The target is an IS200/IS605 family transposase from bacteria.

Target sequence: MEIDSRRHSRSALGYHFVFGTKRRWRVFFGKVEAALKRVLSEASSGAGYGLELVGVDGDHVHLFVTAPPDTPPSEVARRLKGVSARRMRAIFPCLDRRVPGGSLWSPSFFVASVGAISEGAVRRYVAAQGASA

Starting minibinder, 72 residues: GFSDAEITRMARIVLANRGKPQVVFQVGGLPLRIYYIREDPDDDDEANDEVLEEYAFKAIKAYLAEIEVIVQ

Backbone model:
């Protein structure tokens, strides 16, 4: 099997997301938290996204996602929320009782984006701050 | 870096402009694009402003920390 090196040369967009749970129900602890991290990693991989950071708090999650060029943040959010909600309910049927209405996630998200041009500028900015690397 | 007070001010600006496609801050001459997206405007499931401010604060803080990691 040959690894396609051109995939690594393509420009990618970076997004930092915060997804909150439906009605802010605090459900991401213990085994549920551990499963969520695995499910999100698998969903990202299946979509062709890079997931570099996952932080989980009881009622929200922090993601840093790299996606193919021209992938809008709404598409990334829709894909990750849809897959994770379905899989988490399959693993933990009790979630339907804790998060009624069938939805795991609030229908909203926060996103901060860094485009290819912005990534270059960001690197110069941090270097100019004189941070000891 | 940014103090927690500065990040809180950014979070409040993001919330004051929710429903708009983008909120842009200048950080040392760099444009940072931060926004809040409602995927279903007819759904009333939304946290109060205090909780939304906390989410925005965490998103901005994590983003700024990621920028510093990228340069290392």
């Amino acid at each position: 099997m040959e690894i396609d090196s051109r995939r690594h040369s393509r420009s990618a967009l970076g997004y930092h997301f915060v997804f909150g749970t439906k009605r802010r129900w605090r459900v991401f602890f213990g085994k549920v938290e551990a499963a969520l991290k695995r499910v999100l990693s698998e969903a990202s991989s299946g979509a062709g996204y890079g997931l570099e950071l996952v932080g989980v708090d009881g009622d929200h999650v922090h993601l840093f996602v790299t996606a193919p060029p021209d992938t809008p943040p709404s598409e990334v959010a829709r894909r990750l929320k849809g897959v994770s909600a379905r899989r988490m309910r399959a693993i933990f049927p009790c979630l339907d009782r804790r998060v009624p209405g069938g939805s795991l996630w609030s229908p909203s998200f926060f996103v901060a984006s860094v485009g290819a041009i912005s990534e270059g500028a960001v690197r110069r900015y941090v270097a100019a701050q004189g941070a000891s690397a | 870096g940014f103090s927690d007070a500065e990040i809180t001010r950014m979070a409040r600006i993001v919330l004051a402009n929710r429903g708009k496609p983008q909120v842009v801050f200048q950080v040392g001459g760099l444009p940072l694009r931060i926004y809040y997206i409602r995927e279903d405007p007819d759904d009333d499931d939304e946290a109060n402003d205090e909780v939304l401010e906390e989410y925005a604060f965490k998103a901005i803080k994590a983003y700024l920390a990621e920028i510093e990691v990228i340069v290392q």

All structures and binding outcomes here are computational estimates, and none has been measured.

## E68I

Would E68I be likely to compromise the binder's hold on the target? Probably not: the predicted hold is about that of the template, our best design so far, which for now is the starting sequence. The binder's E68, in helix 2, has no stable partner on the target, and isoleucine there only grazes target V126. Binder Y63 also gains a contact with target F64, but these changes seem to count for little, and we keep E68.

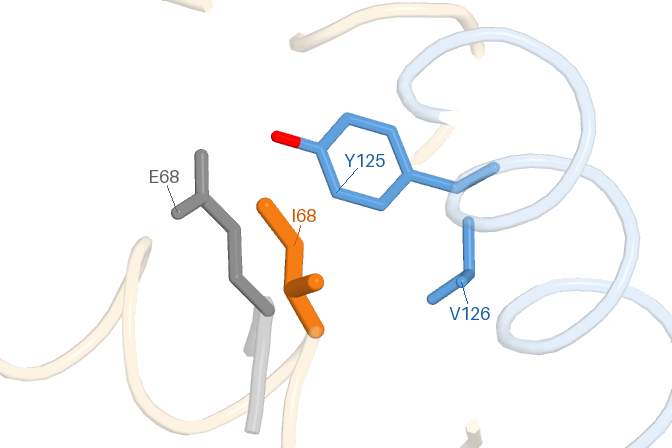
E68I is shown near target Y125 and V126, with the old side chain in gray, the new one in orange and target residues in blue. Here and below, any dashes link polar atoms that lie close in one sampled model; the text follows the consensus of the predictions, so the two can differ.

## I34V and Y36F

How would I34V and Y36F together change the interaction? They likely wouldn't, so the template stays. Both sit on the binder's strand 2. At position 34, valine brushes target V111 and A112 just as isoleucine does. At 36, phenylalanine loses the hydrogen bond to target S108 but still lies against S108 and F110. The ring may matter more than its hydroxyl, although a paired change cannot establish that.

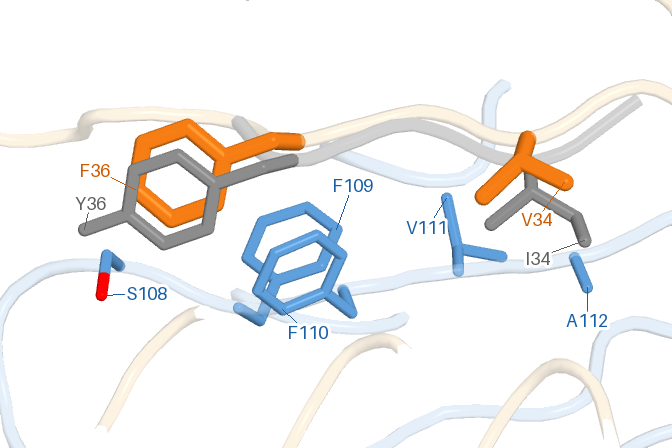
Y36F and I34V are shown beside target residues S108 through A112.

## Q72L

Is the Q72L candidate predicted to be the better binder? No, it is predicted to be worse, and we keep Q72. This is the binder's last residue, and it makes no lasting contact with the target. With leucine there, the binder cannot be placed reliably, so the contacts offer no explanation.

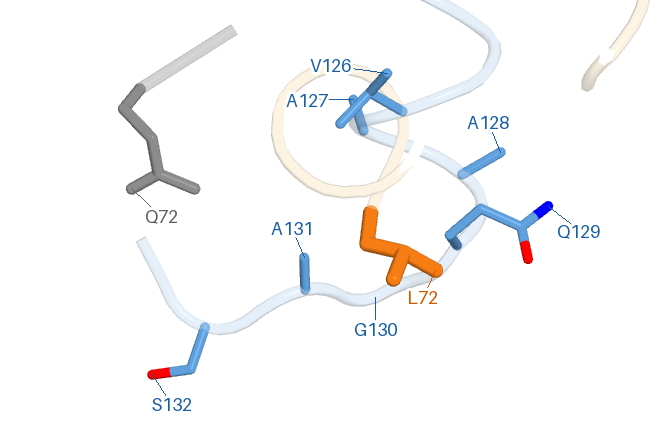
Q72L is overlaid on the template's pose, near target residues V126 through S132.

## E39A and A56M

Does a candidate with E39A and A56M gain or lose affinity compared with the template? It is predicted to lose affinity, and neither substitution is kept. The binder's E39, in a loop, forms a salt bridge with target K81, rests against K81, P107 and F109, and hydrogen bonds to the backbone of P107 and S108. Binder A56, in helix 2, sits against target F110.

The candidate has no dependable bound structure. Alanine cannot make the salt bridge, and methionine may crowd F110, but we cannot say which is responsible.

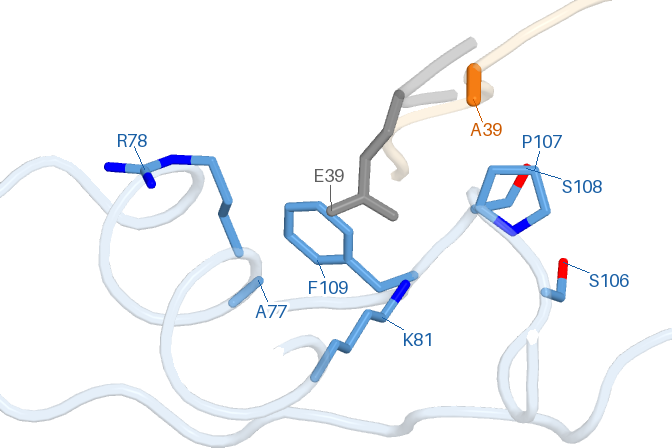
E39A is shown with target residues including K81, P107, S108 and F109.

## E39Y

Which way does affinity move with E39Y? Downward, by prediction, so E39 stays. The modelled binder finds no clear position, but this time the loop residue is the only change. Tyrosine offers plenty of surface, yet like alanine it lacks a negative charge to pair with target K81. A reasonable inference is that this position benefits from the charge.

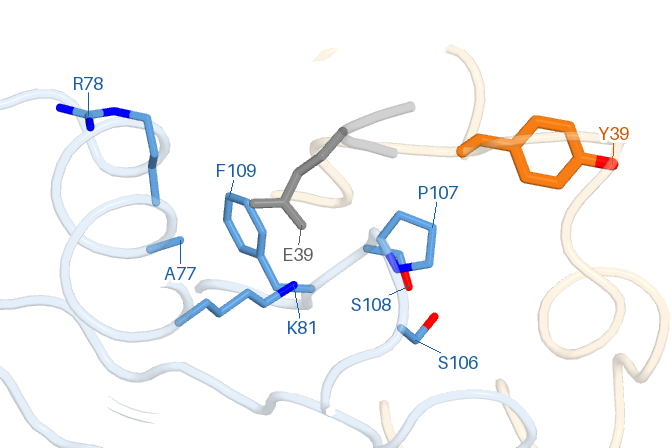
E39Y is overlaid on the template's pose, near target R78, K81, P107 and F109.

## L15V

Does L15V reduce how well the binder holds on? No, the computed hold is essentially unaffected. The binder's L15 reaches from helix 1 to target F110, which the shorter valine only skims. Elsewhere, binder L30 picks up target V114, and binder Y63 exchanges target A112 for F64. The looser contact with F110 appears to be tolerated or offset, and the template keeps L15.

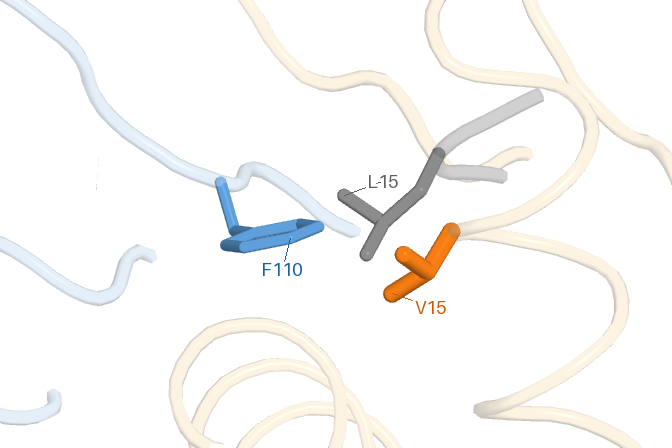
L15V is shown next to target F110.

## I37V

Would I37V be likely to loosen the binder's grip? That is unlikely, as the predicted grip is about the same. On strand 2, either residue pairs its backbone with target F109 and packs against it. Backbone hydrogen bonds need no particular side chain, and both of these branched residues suit a strand. Binder I67 and V71 gain contacts with target Y125 and V122, respectively, without evident benefit. We keep I37.

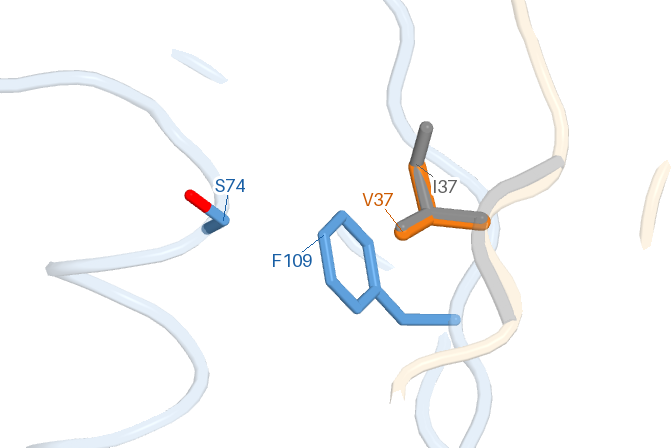
I37V is shown with target S74 and F109.

## Y55F

How would Y55F alter the interaction with the target? It is expected to leave it much as it is. The binder's Y55, in helix 2, nestles against target V18, H60 and F110 and hydrogen bonds to D59. Phenylalanine gives up that bond, retains the packing and adds target G20 and R24. The aromatic ring seems to do most of the work. With no advantage to the swap, Y55 stays.

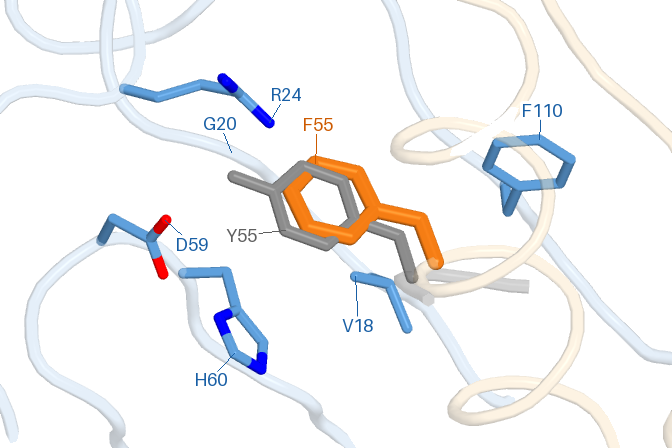
Y55F is shown among target V18, G20, R24, D59, H60 and F110.

## V51F

Is V51F predicted to make a better binder? No, a worse one, so V51 remains. This helix 2 valine lies against target R24. A phenyl ring may be too bulky for the space, though the candidate's placement is too uncertain to show a clash.

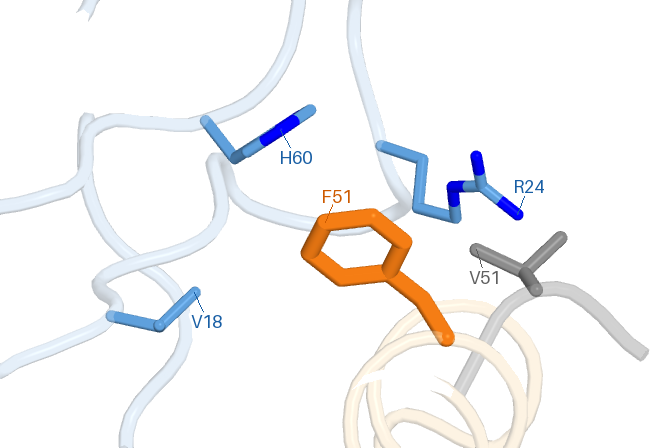
V51F is shown with target V18, R24 and H60.

## Y63G

Does Y63G gain or lose affinity relative to the template? It gains a great deal of predicted affinity, and this candidate becomes the template. The binder's Y63, in helix 2, presses on target H16, A112, S113 and V114, whereas glycine makes only glancing contact with H16, A112 and V114. The binder's loop adjusts too: D45 gains a hydrogen bond to target S106 and packing with P107, while binder A47 replaces it against target R23.

Glycine usually destabilizes a helix, so the benefit probably comes from removing bulk. The tyrosine may act as a wedge that keeps the rest of the binder from settling.

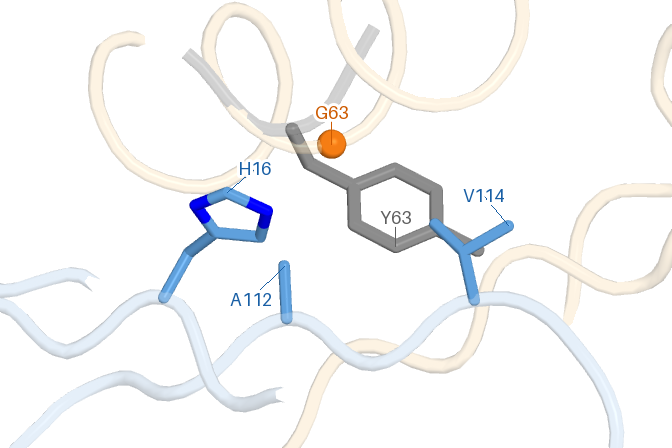
Y63G is shown near target H16, A112 and V114, with the previous binder overlaid on the new pose.

## G63M

In which direction does G63M move affinity? Sharply downward in the prediction, so we keep G63. Methionine restores packing with target H16, A112, S113 and V114 and also reaches F64, while the loop contacts that arrived with glycine revert. Both large side chains tried here touch more of the target than glycine does, and both fare far worse. That supports the idea that helix 2 needs clearance at this spot.

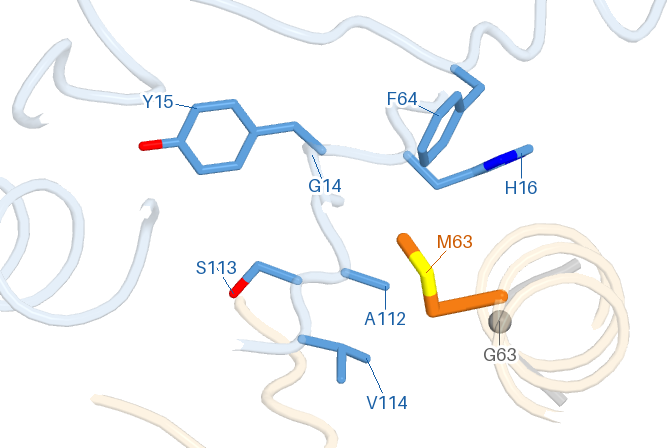
G63M is shown with target residues including H16, F64, A112 and V114.

## Y35R

May I ask whether Y35R weakens the binder's hold? Yes, the predicted hold is greatly reduced, and Y35 stays. This strand 2 tyrosine pairs its backbone with target V111 and also packs against it. Arginine could in principle make the same backbone bond, yet no convincing complex emerges. Perhaps a flexible, charged side chain is a poor replacement for a ring beside the target's nonpolar valine.

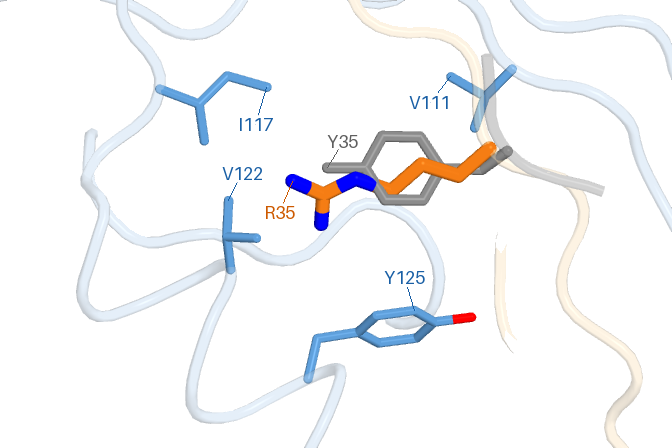
Y35R is overlaid on the template's pose, near target V111, I117, V122 and Y125.

## L32Q

Is the L32Q candidate predicted to bind better than the template? No, far worse, and we keep L32. This strand 2 leucine only lightly touches target A112, S113 and V114, and with glutamine the bound arrangement is unresolved. Such faint contacts do not explain so large a loss. Leucine may support the binder's own fold, or a polar amide may be costly to bury here.

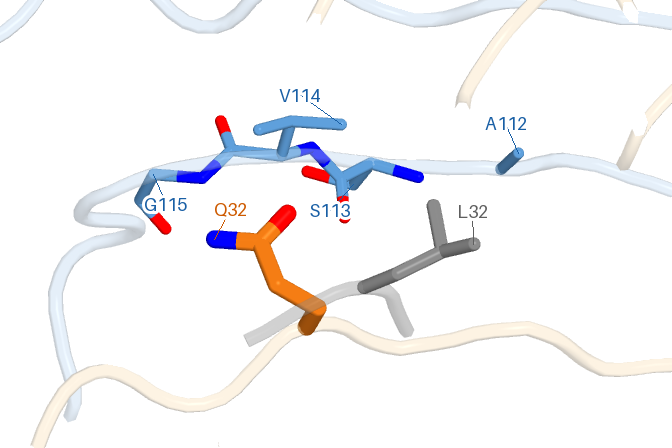
L32Q is overlaid on the template's pose, beside target residues A112 through G115.

## I34M

Is affinity gained or lost with I34M? Much of the predicted affinity is lost, so the template is unchanged. In this template, the binder's I34 on strand 2 rests on target A112. Methionine keeps that contact and extends to F110, but the binder shifts. Its Y55 loses a hydrogen bond to the backbone of target D59, and its A47 meets target R24. The longer side chain may win its extra contact at the expense of the overall fit.

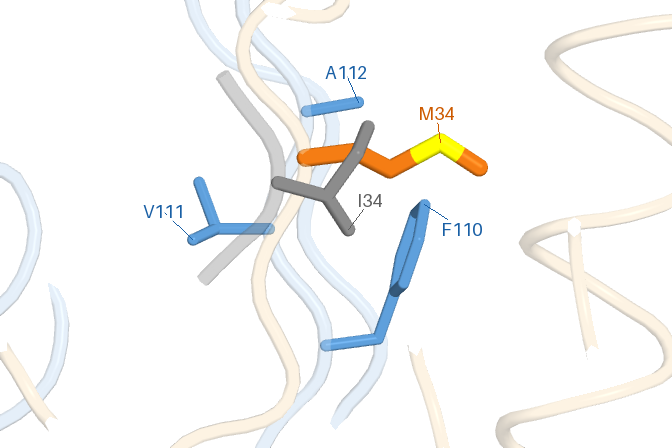
I34M is shown with target F110, V111 and A112, with the template overlaid on the new pose.

## I34V

Where does affinity go with I34V alone? Steeply downward, by prediction, and the candidate is set aside. Valine is one carbon smaller than isoleucine and may lose the packing on target A112, although there is no trustworthy structure to check. Recall that I34V with Y36F makes little difference in the starting design, where I34 only brushes the target. Its effect appears to depend on the rest of the binder.

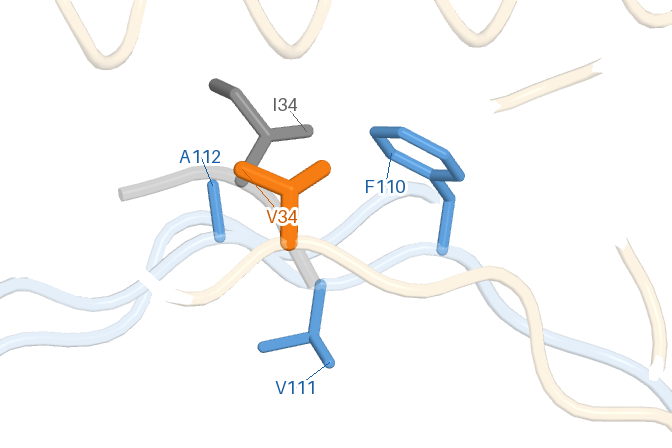
I34V is shown beside target F110, V111 and A112.

## K58E

Would K58E be likely to compromise the hold on the target? No, the hold is predicted to tighten, and this candidate becomes the template, carrying Y63G with it. The binder's K58, in helix 2, forms a salt bridge with target D57, hydrogen bonds to H60 and lies against H60 and H62. Glutamate merely skirts target V18, H60 and H62.

Those local losses do not explain a gain, so look farther along the helix, where binder E66 and V69 now meet target Y125. In the loop, binder D45 takes back target R23 from binder A47, and hydrogen bonds from binder E39 and D45 to target S108 and S106, respectively, disappear. Releasing the lysine's contacts may let the end of the helix sit more favorably.

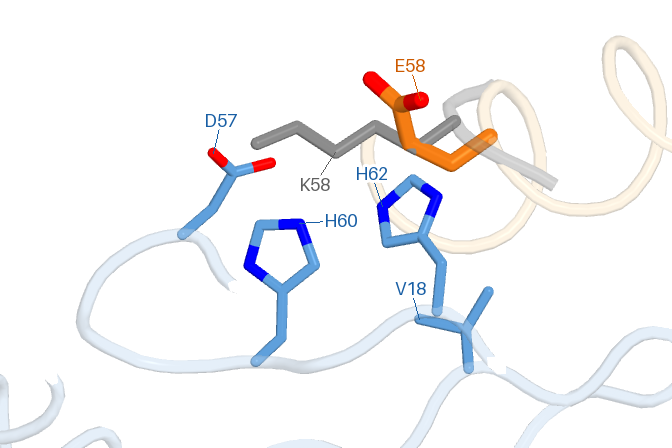
K58E is shown with target V18, D57, H60 and H62.

## I34V and N48P

Which way does affinity move when I34V comes with N48P? Upward, the prediction says, and both substitutions join the template. On strand 2, packing against target A112 gives way to light contact with V111 and A112. Binder position 48, in the loop, has no steady target partner as either asparagine or proline. Elsewhere, binder E66 gains a contact with target I117.

Proline might stiffen the loop in a useful shape. However, N48P is never tested alone, and K58E has arrived since I34V was, so we cannot assign the credit to either substitution.

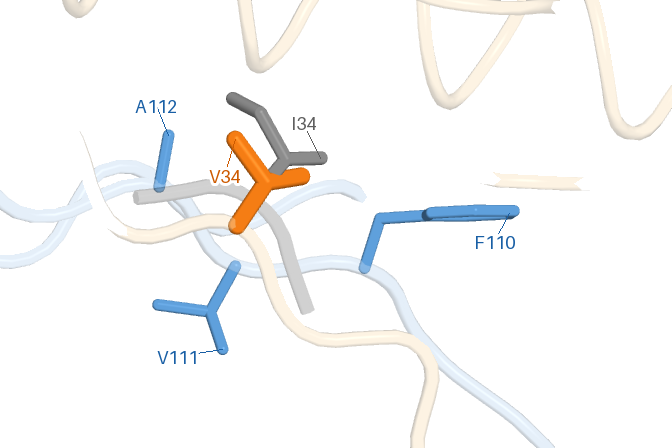
I34V is shown near target F110, V111 and A112.

## What this target wants from a binder

The best design overall carries I34V, N48P, K58E and Y63G, and it is predicted to bind far better than the start.

Final sequence: GFSDAEITRMARIVLANRGKPQVVFQVGGLPLRVYYIREDPDDDDEAPDEVLEEYAFEAIKAGLAEIEVIVQ

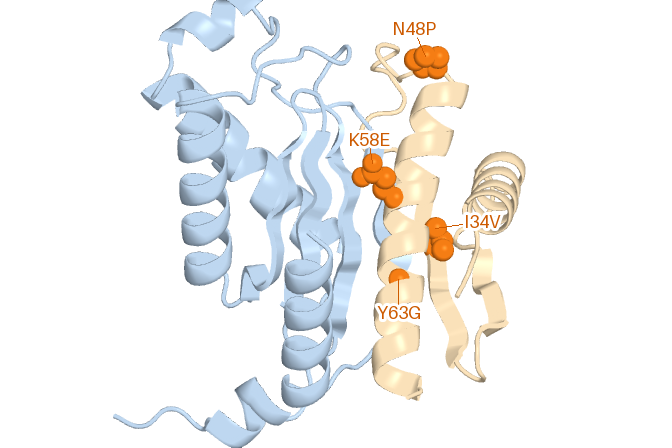
The whole final complex is shown with the target in pale blue, the binder in pale orange and the side chains that differ from the start as orange spheres.

The predictions favor a binder that pairs strand with strand, with the backbones of its R33, Y35 and I37 bonding to target S113, V111 and F109. Along that binder strand, they prefer leucine to glutamine at 32 and tyrosine to arginine at 35, and accept isoleucine or valine at 37. Position 34 suits a compact, branched residue, with the choice depending on its surroundings.

They also favor nonpolar cover for target F110, supplied by binder V14, L15, Y36, L52, Y55 and A56. The rings at 36 and 55 seem able to do without their hydroxyls. The binder's loop meets positive charge with acidic side chains: E39 pairs with target K81, D43 with K22, and D45 with K22 and R23.

On helix 2, the preferred residues are valine at 51, glutamate at 58 and, above all, glycine at 63. In that arrangement, binder A62, E66, I67 and V69 settle on the patch formed by target H16, V114, I117, R124 and Y125.

The predictions argue against bulk at binder positions 51 and 63, methionine at 34, loss of the acid at 39 and leucine at 72. On this target, they appear to reward the fit of the whole binder more than extra contacts from any one side chain.